Biochemist: The target is a DUF7000 domain-containing protein from Bacillota: MGSLNQQIQVYKKQLDQGDIRKAYQGIIGYMMKLRNYFARKYPEYRLAGSIYQGYMDMTFFSLTNEYLREKKLKIAIVFLHESLQFEVWLSANNKIIQKKYWNIFQSKDWTYYSISSMEKGVDSILSYVLTANPDFDDLDSLTEEIESGTFQFIEDVQNFLEINKFD

The starting minibinder is: SLEDELAYVRDGVQLSFRAFFAVEDLYDAYREYGGHPAIDARDLERRIRAIVRLVLAGDTDETEALRDALMDEIERLVDEAERRRRR

Predicted structure:
Amino acid sequence: MGSLNQQIQVYKKQLDQGDIRKAYQGIIGYMMKLRNYFARKYPEYRLAGSIYQGYMDMTFFSLTNEYLREKKLKIAIVFLHESLQFEVWLSANNKIIQKKYWNIFQSKDWTYYSISSMEKGVDSILSYVLTANPDFDDLDSLTEEIESGTFQFIEDVQNFLEINKFD
Amino acid sequence: SLEDELAYVRDGVQLSFRAFFAVEDLYDAYREYGGHPAIDARDLERRIRAIVRLVLAGDTDETEALRDALMDEIERLVDEAERRRRR
């Protein structure tokens, strides 16, 4: 691994080319538009007021509805910069709630989506890759794919939790 | 201001996924309850600043514990005050 000065020179070289600036601006701008699209189309969902833009690690926003909020759960739509993938996550408001629902999914016949590990630093209970090859040159198709996968994910989670009620 | 401090941490500091939502909760709580008659504003600010120090130190578990305790106390105080008003 090079020195910080060497890394900054690599950074400058990429900025001089122009493409990395445009790509980053395009990704962040799209995430903001996507958040706003969900906020307008789905008024029964509560969205956080802003996105987490990040530092080239991940960019995300969250949504919840009354059913999930009462359970202290939320949905996050996450862009992972290293893999260039969109994912949807089920997450909890704290570690105790995360463990509670992780146990439910782990102990029951859940086969729909990946159950995350309970390792330190793992923030999701469940995860699903919405698209591994997003086409940023066709944003309408990308948004339809993300929207369809997200709400199917939400529906499957809510149906499973209803069938397997633990109060 | 505390509002400016919270916005800076939310937007200008690299945070874990869980720490980000803790900071959002603190920001929202301050905005909603900082002027609420059931809430001691100075105590609220003091407690939020203590939690922000944990956020910046990277202690996510303690951050969440103190955020949850603060939110539970705010809810209790507001609910009690609202019941008194309706009587």

Structural biologist: Every structure and binding outcome here is a computed estimate, and none has been measured.

Biochemist: The first step swaps the binder's phenylalanine 21 to arginine. The ring sits in helix 2, against target Phe60, Ser62 and Lys74. Is that predicted to strengthen or weaken binding?

Structural biologist: Predicted to weaken it, so the starting design remains the running best. The variant has no reliable placement on the target, which leaves its contacts uncertain. A positive charge probably fits poorly between a greasy ring and a lysine.

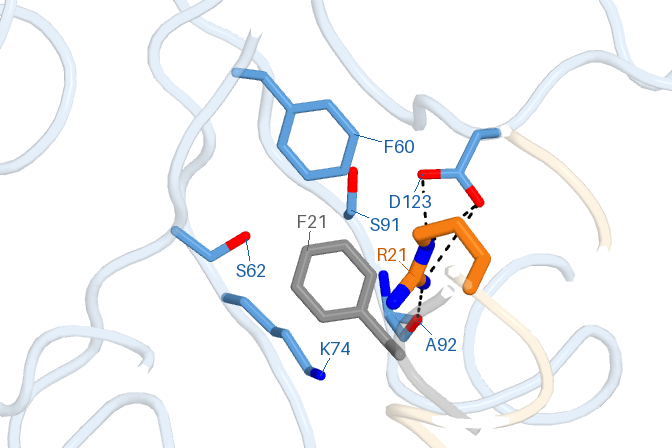
Phenylalanine 21 to arginine near target Phe60, Ser62 and Lys74, with the old side chain gray, the new one orange and target residues blue. Throughout, dashed lines are the polar contacts of just the one model drawn; a bond that most other predictions lack is treated as absent in the text.

Biochemist: Next are glutamate 32 to arginine in helix 2 and threonine 60 to leucine in helix 4. Neither old residue touches the target consistently. How do you evaluate the effect on affinity?

Structural biologist: Predicted affinity increases, and both swaps carry forward. Binder Leu60 makes no lasting contact, and Arg32 lands near the like-charged target Arg46. Binder Glu24 gains a hydrogen bond to target Ser50, but the swapped residues' own contacts don't explain the improvement.

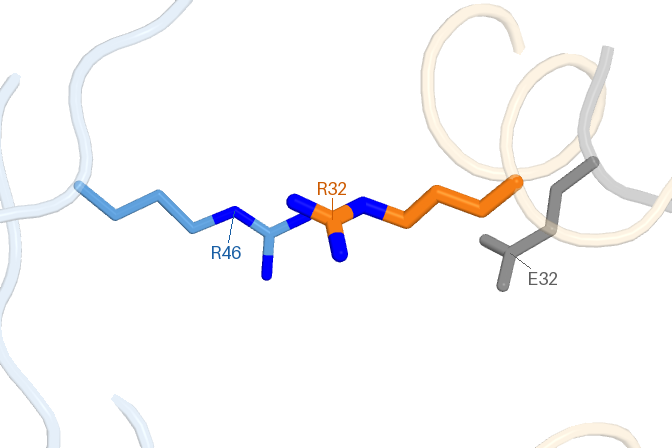
Glutamate 32 to arginine, beside target Arg46.

Biochemist: Tell me what phenylalanine 21 to leucine does to affinity. The ring still rests on target Phe60, Ser62 and Lys74.

Structural biologist: It raises predicted affinity, giving a new running best. Leu21 lies against target Lys74, which now forms a salt bridge with binder Asp25, and binder Glu24 hydrogen-bonds to the backbone of target Gly49. A smaller side chain that stays nonpolar, unlike arginine, may let these neighbours settle closer.

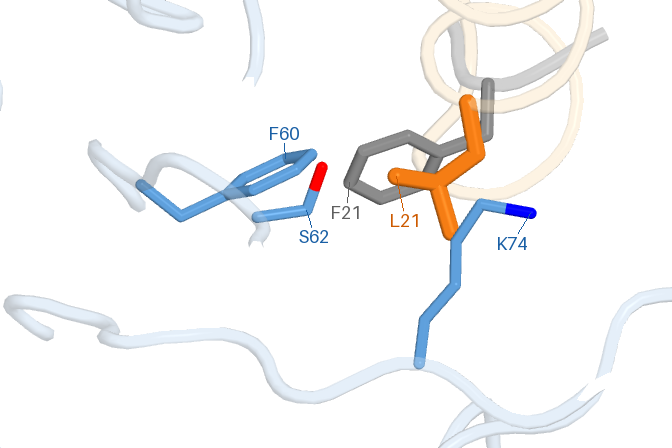
Phenylalanine 21 to leucine, with target Phe60, Ser62 and Lys74.

Biochemist: What verdict would you give phenylalanine 20 to tryptophan with glutamate 24 to aspartate, both in helix 2? Phe20 contacts target Ile51, Tyr52 and Phe60, while Glu24 touches target Ala48 and bonds to the Gly49 backbone.

Structural biologist: Favourable; modelled binding goes up, and both are kept. Trp20 retains the old contacts and extends to target Ala48 and Ser50, while Asp24 does what glutamate did. The larger ring plausibly covers more of this target loop, though either swap could contribute.

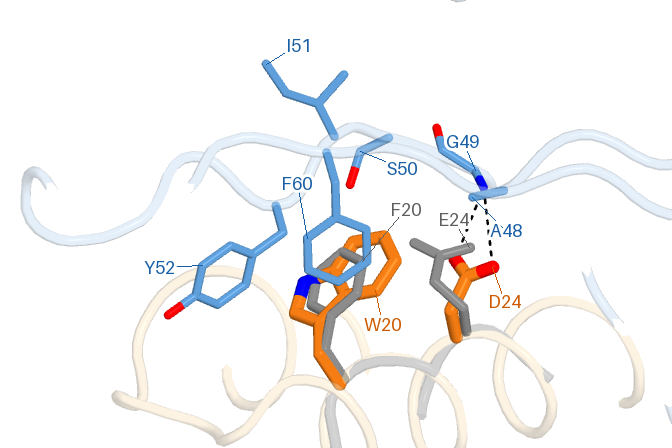
Phenylalanine 20 to tryptophan and glutamate 24 to aspartate, with target residues Ala48 through Tyr52 and Phe60.

Biochemist: Now glutamine 14 to glycine and aspartate 24 to glutamate. Gln14, in a binder loop, leans on target Tyr55, and Asp24 meets target Ala48 and Gly49. Is this an upgrade over the running best?

Structural biologist: No, it's a predicted downgrade. Gly14 only grazes Tyr55, Glu24 keeps the same partners, and binder Asp28 loses its salt bridge to target Arg46. Glycine may cost packing and loosen the loop, but the longer acid could share the blame.

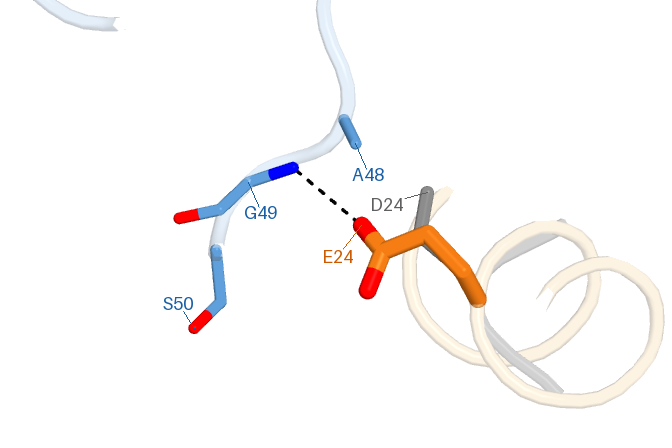
Aspartate 24 to glutamate, with target Ala48, Gly49 and Ser50.

Biochemist: Binder Ser16, in the same loop, has no regular target partner. Would serine 16 to asparagine make a stronger or weaker binder?

Structural biologist: Neither; it's predicted to be comparable, and the running best stands. Asn16 finds no partner either, so exchanging small polar groups here probably matters little.

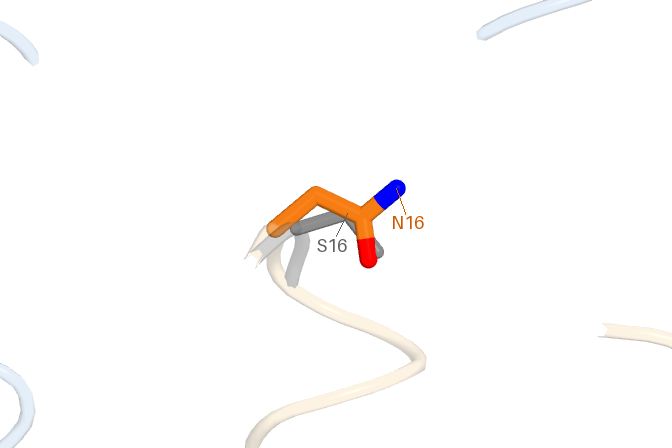
Serine 16 to asparagine, with no target residue close enough to draw.

Biochemist: Is leucine 66 to alanine expected to strengthen or weaken binding? The leucine is in helix 4, without sustained target contact.

Structural biologist: Neither; predicted binding stays about the same, so the swap isn't adopted. Ala66 also stays off the target. Binder Asp68 stops touching target Lys72, apparently at little cost.

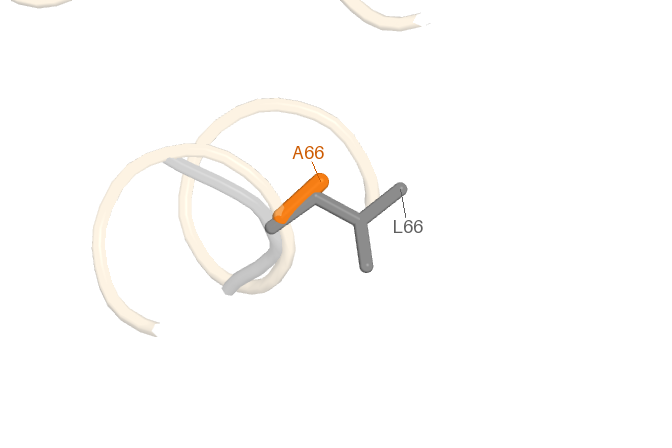
Leucine 66 to alanine, with no target residue near enough to show.

Biochemist: Evaluate leucine 15 to serine with phenylalanine 17 to lysine. Leu15, in the loop, makes a backbone hydrogen bond to target Tyr52. Phe17, in helix 2, nestles among target Met58, Phe60, Ala76, Trp89, Ser91 and Asp123.

Structural biologist: Predicted affinity decreases sharply, and the binder shifts position. Ser15 rests on target Tyr55, while Lys17 touches Tyr52 and pairs with Asp123. Binder Trp20 loses target Ala48 and Phe60. A salt bridge probably cannot repay the loss of a ring from that largely hydrophobic pocket, though serine may also hurt.

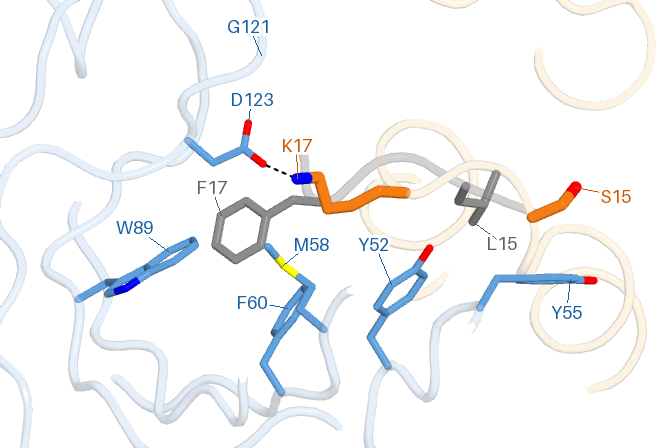
Phenylalanine 17 to lysine and leucine 15 to serine, with target Tyr52, Tyr55, Met58, Phe60, Trp89 and Asp123.

Biochemist: What do aspartate 11 to leucine and arginine 32 to histidine do to affinity? Asp11, in helix 1, hydrogen-bonds to target Ser50, and Arg32 lies against target Arg46.

Structural biologist: They lower it in the prediction. Leu11 cannot supply that side-chain hydrogen bond, and His32 scarcely reaches Arg46. Either loss could matter, since arginines can pack together despite their shared charge.

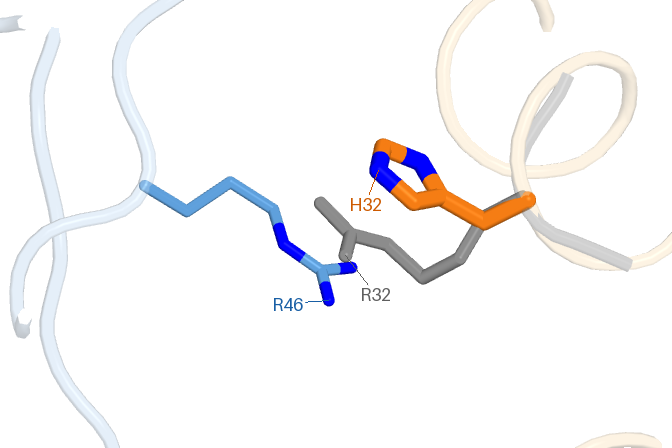
Arginine 32 to histidine, beside target Arg46.

Biochemist: Your verdict on leucine 15 to isoleucine with aspartate 25 to alanine? Leu15 has its backbone bond to target Tyr52, and Asp25, in helix 2, has a salt bridge to target Lys74.

Structural biologist: Strongly unfavourable; computed binding falls a long way. Ile15 preserves the backbone bond, but Ala25 has no partner, and binder Leu21 leaves target Phe60. The missing salt bridge is a plausible cause, although isoleucine's branching could also disturb the loop.

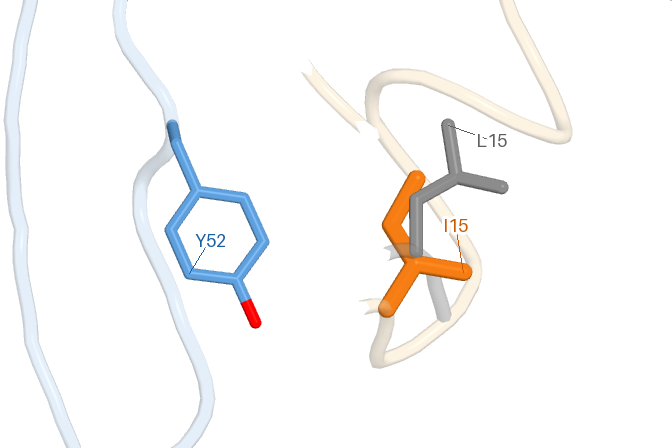
Leucine 15 to isoleucine, beside target Tyr52.

Biochemist: Is aspartate 28 to tyrosine plus aspartate 61 to tyrosine an upgrade? Asp28, in helix 2, pairs with target Arg46, and Asp61, in helix 4, just brushes target Lys95.

Structural biologist: No, it's a predicted sideways move, and neither is kept. Tyr61 makes no steady contact. Tyr28 packs against Arg46, which loses binder Arg32 but gains a salt bridge with binder Asp25. Those exchanges may roughly cancel.

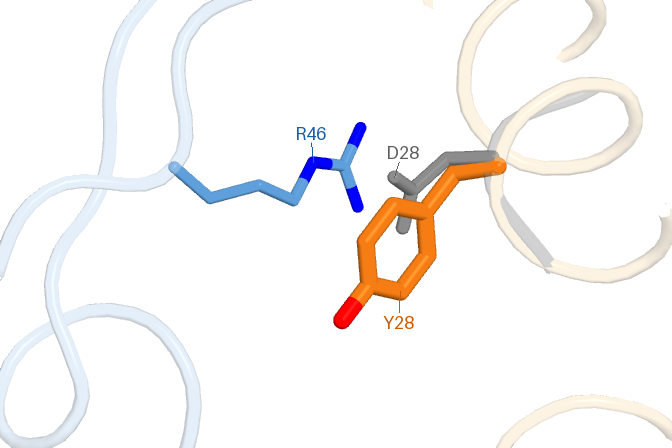
Aspartate 28 to tyrosine, beside target Arg46.

Biochemist: Take arginine 10 to tyrosine and glutamate 64 to isoleucine. Arg10, in helix 1, hydrogen-bonds to target Ser50, and Glu64, in helix 4, touches target Asn94. Stronger or weaker?

Structural biologist: Neither; modelled binding is much as before, so the running best holds. Tyr10 lies on target Gly49 and Ser50 and bonds to their backbone, while Ile64 still touches Asn94. Binder Arg67 and Asp68 lose contacts with target Asn93, perhaps offsetting any gain.

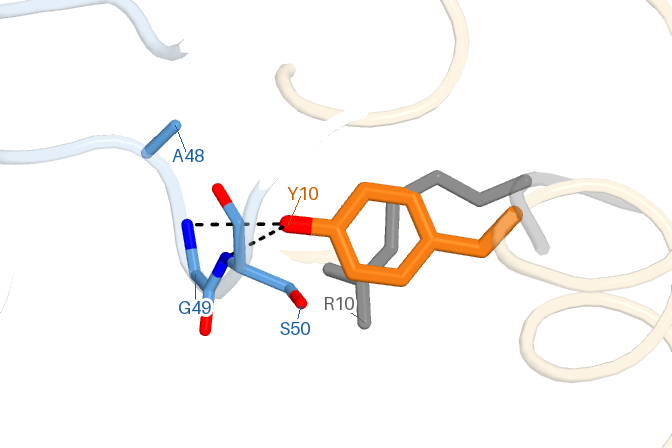
Arginine 10 to tyrosine, with target Ala48, Gly49 and Ser50.

Biochemist: Is leucine 15 to isoleucine with aspartate 25 to arginine predicted to strengthen or weaken binding? The old partners are again target Tyr52 and Lys74, respectively.

Structural biologist: Predicted to weaken it greatly. Ile15 keeps its backbone bond, while Arg25 gives up the salt bridge and sits near target Arg46, another positive charge. This basic patch seems to prefer an acid at 25, but both steps that remove it include Ile15, so the causes remain entangled.

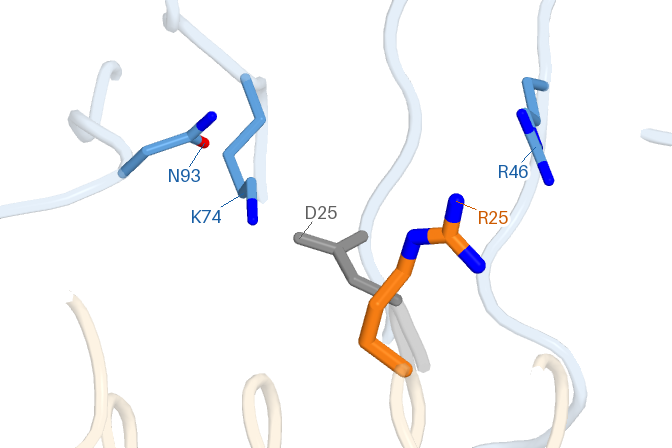
Aspartate 25 to arginine, with target Arg46, Lys74 and Asn93.

Biochemist: Evaluate phenylalanine 17 to lysine with glutamate 64 to methionine. Phe17 occupies the pocket around target Met58, Phe60 and Trp89, and Glu64 contacts target Asn94.

Structural biologist: Expected affinity drops steeply. Lys17 touches target Tyr52, Met58 and Phe60 and pairs with Asp123, but misses Ala76, Trp89 and Ser91. Met64 hardly meets target Asn93, and binder Leu15 loses its bond to Tyr52. Lysine now features in two large losses with different companions, which suggests the pocket needs its ring.

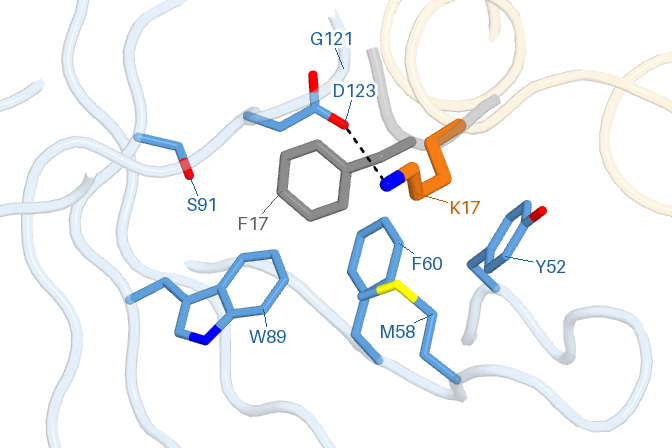
Phenylalanine 17 to lysine, with target Tyr52, Met58, Phe60, Trp89, Ser91 and Asp123.

Biochemist: Tell me what methionine 71 to glutamate and glutamate 75 to aspartate do, both in helix 4. Met71 has no steady target contact, and Glu75 forms a salt bridge with target Arg69.

Structural biologist: They raise predicted affinity, and the pair joins the running best. Asp75 keeps the bridge, and Glu71 lightly touches target Arg69 and Asn93. Extra negative charge may suit this basic edge, though the contacts change little and neither swap is isolated.

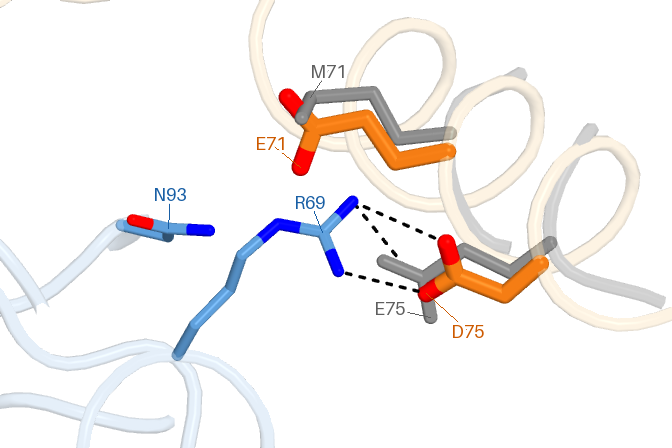
Glutamate 75 to aspartate and methionine 71 to glutamate, with target Arg69 and Asn93.

Biochemist: What verdict for aspartate 24 to glutamine with aspartate 61 to tyrosine? Asp24 touches target Ala48 and bonds to the Gly49 backbone, while Asp61 now has no consistent partner.

Structural biologist: Very unfavourable; predicted binding goes far down. Gln24 trades those contacts for a hydrogen bond to target Ser50, and binder Trp20 loses Ala48. Tyr61 stays clear of the target and appeared in a neutral step earlier, so I suspect glutamine, which may suit this loop's backbone less well than an acid.

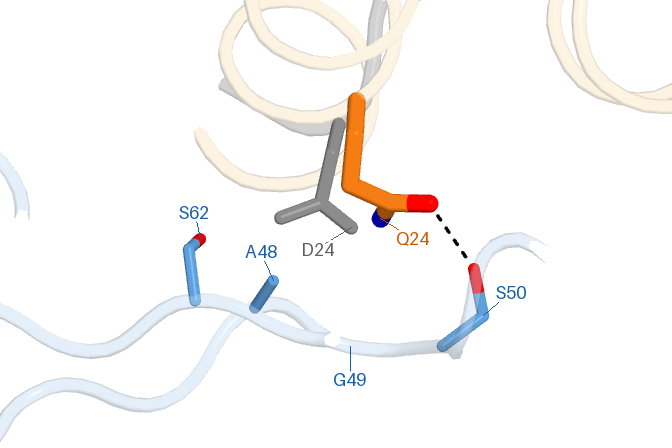
Aspartate 24 to glutamine, with target Ala48, Gly49, Ser50 and Ser62.

Biochemist: Is phenylalanine 17 to tryptophan with aspartate 75 to asparagine an upgrade? Phe17 sits in its pocket by target Trp89, and Asp75 pairs with target Arg69.

Structural biologist: No, it's a large predicted downgrade. Trp17 contacts target Tyr52, Met58, Phe60 and Asp123 but loses Ala76, Trp89 and Ser91, so it may be too bulky to seat fully. Uncharged Asn75 also forfeits the salt bridge, and both changes could contribute.

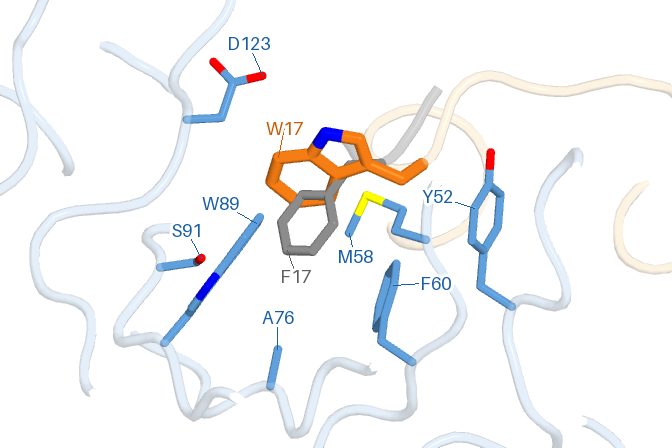
Phenylalanine 17 to tryptophan, with target Tyr52, Met58, Phe60, Ala76, Trp89, Ser91 and Asp123.

Biochemist: Which design comes out best overall?

Structural biologist: The one carrying Trp20, Leu21, Asp24, Arg32, Leu60, Glu71 and Asp75. It is predicted to bind far better than the start, with a confidently modelled interface. Its sequence is: SLEDELAYVRDGVQLSFRAWLAVDDLYDAYRRYGGHPAIDARDLERRIRAIVRLVLAGDLDETEALRDALEDEIDRLVDEAERRRRR

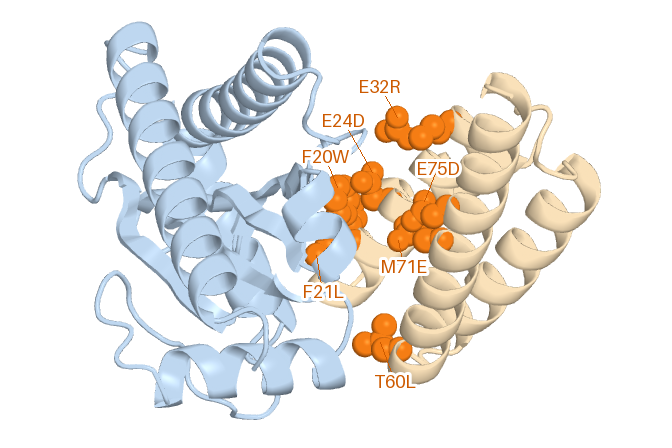
The whole final complex, with the target pale blue, the binder pale orange and side chains that differ from the start as orange spheres.

Biochemist: So what does this target want from a binder?

Structural biologist: The predictions favor a hydrophobic centre on helix 2: phenylalanine at 17 in the pocket lined by target Met58, Phe60, Ala76 and Trp89, tryptophan at 20 across the Ala48 to Tyr52 loop, and leucine at 21 by Phe60 and Lys74. Alongside, binder Gln14 and the Leu15 backbone hold target Tyr55 and Tyr52.

Around that centre they favor acids, with binder Asp24 at the target's Gly49 backbone and Asp25, Asp72 and Asp75 paired with target Lys74, Lys72 and Arg69, respectively. Target Arg46 accepts an acid or, apparently, a tyrosine at binder position 28. Binder Arg67 and Asp68 add hydrogen bonds around target Asn93 and Asn94.

They argue against positive charge at 17 or 21, a larger ring at 17, and removing the acids at 24, 25 or 75. Apart from arginine at 21, those warnings come from paired swaps, so each one's separate cost remains uncertain.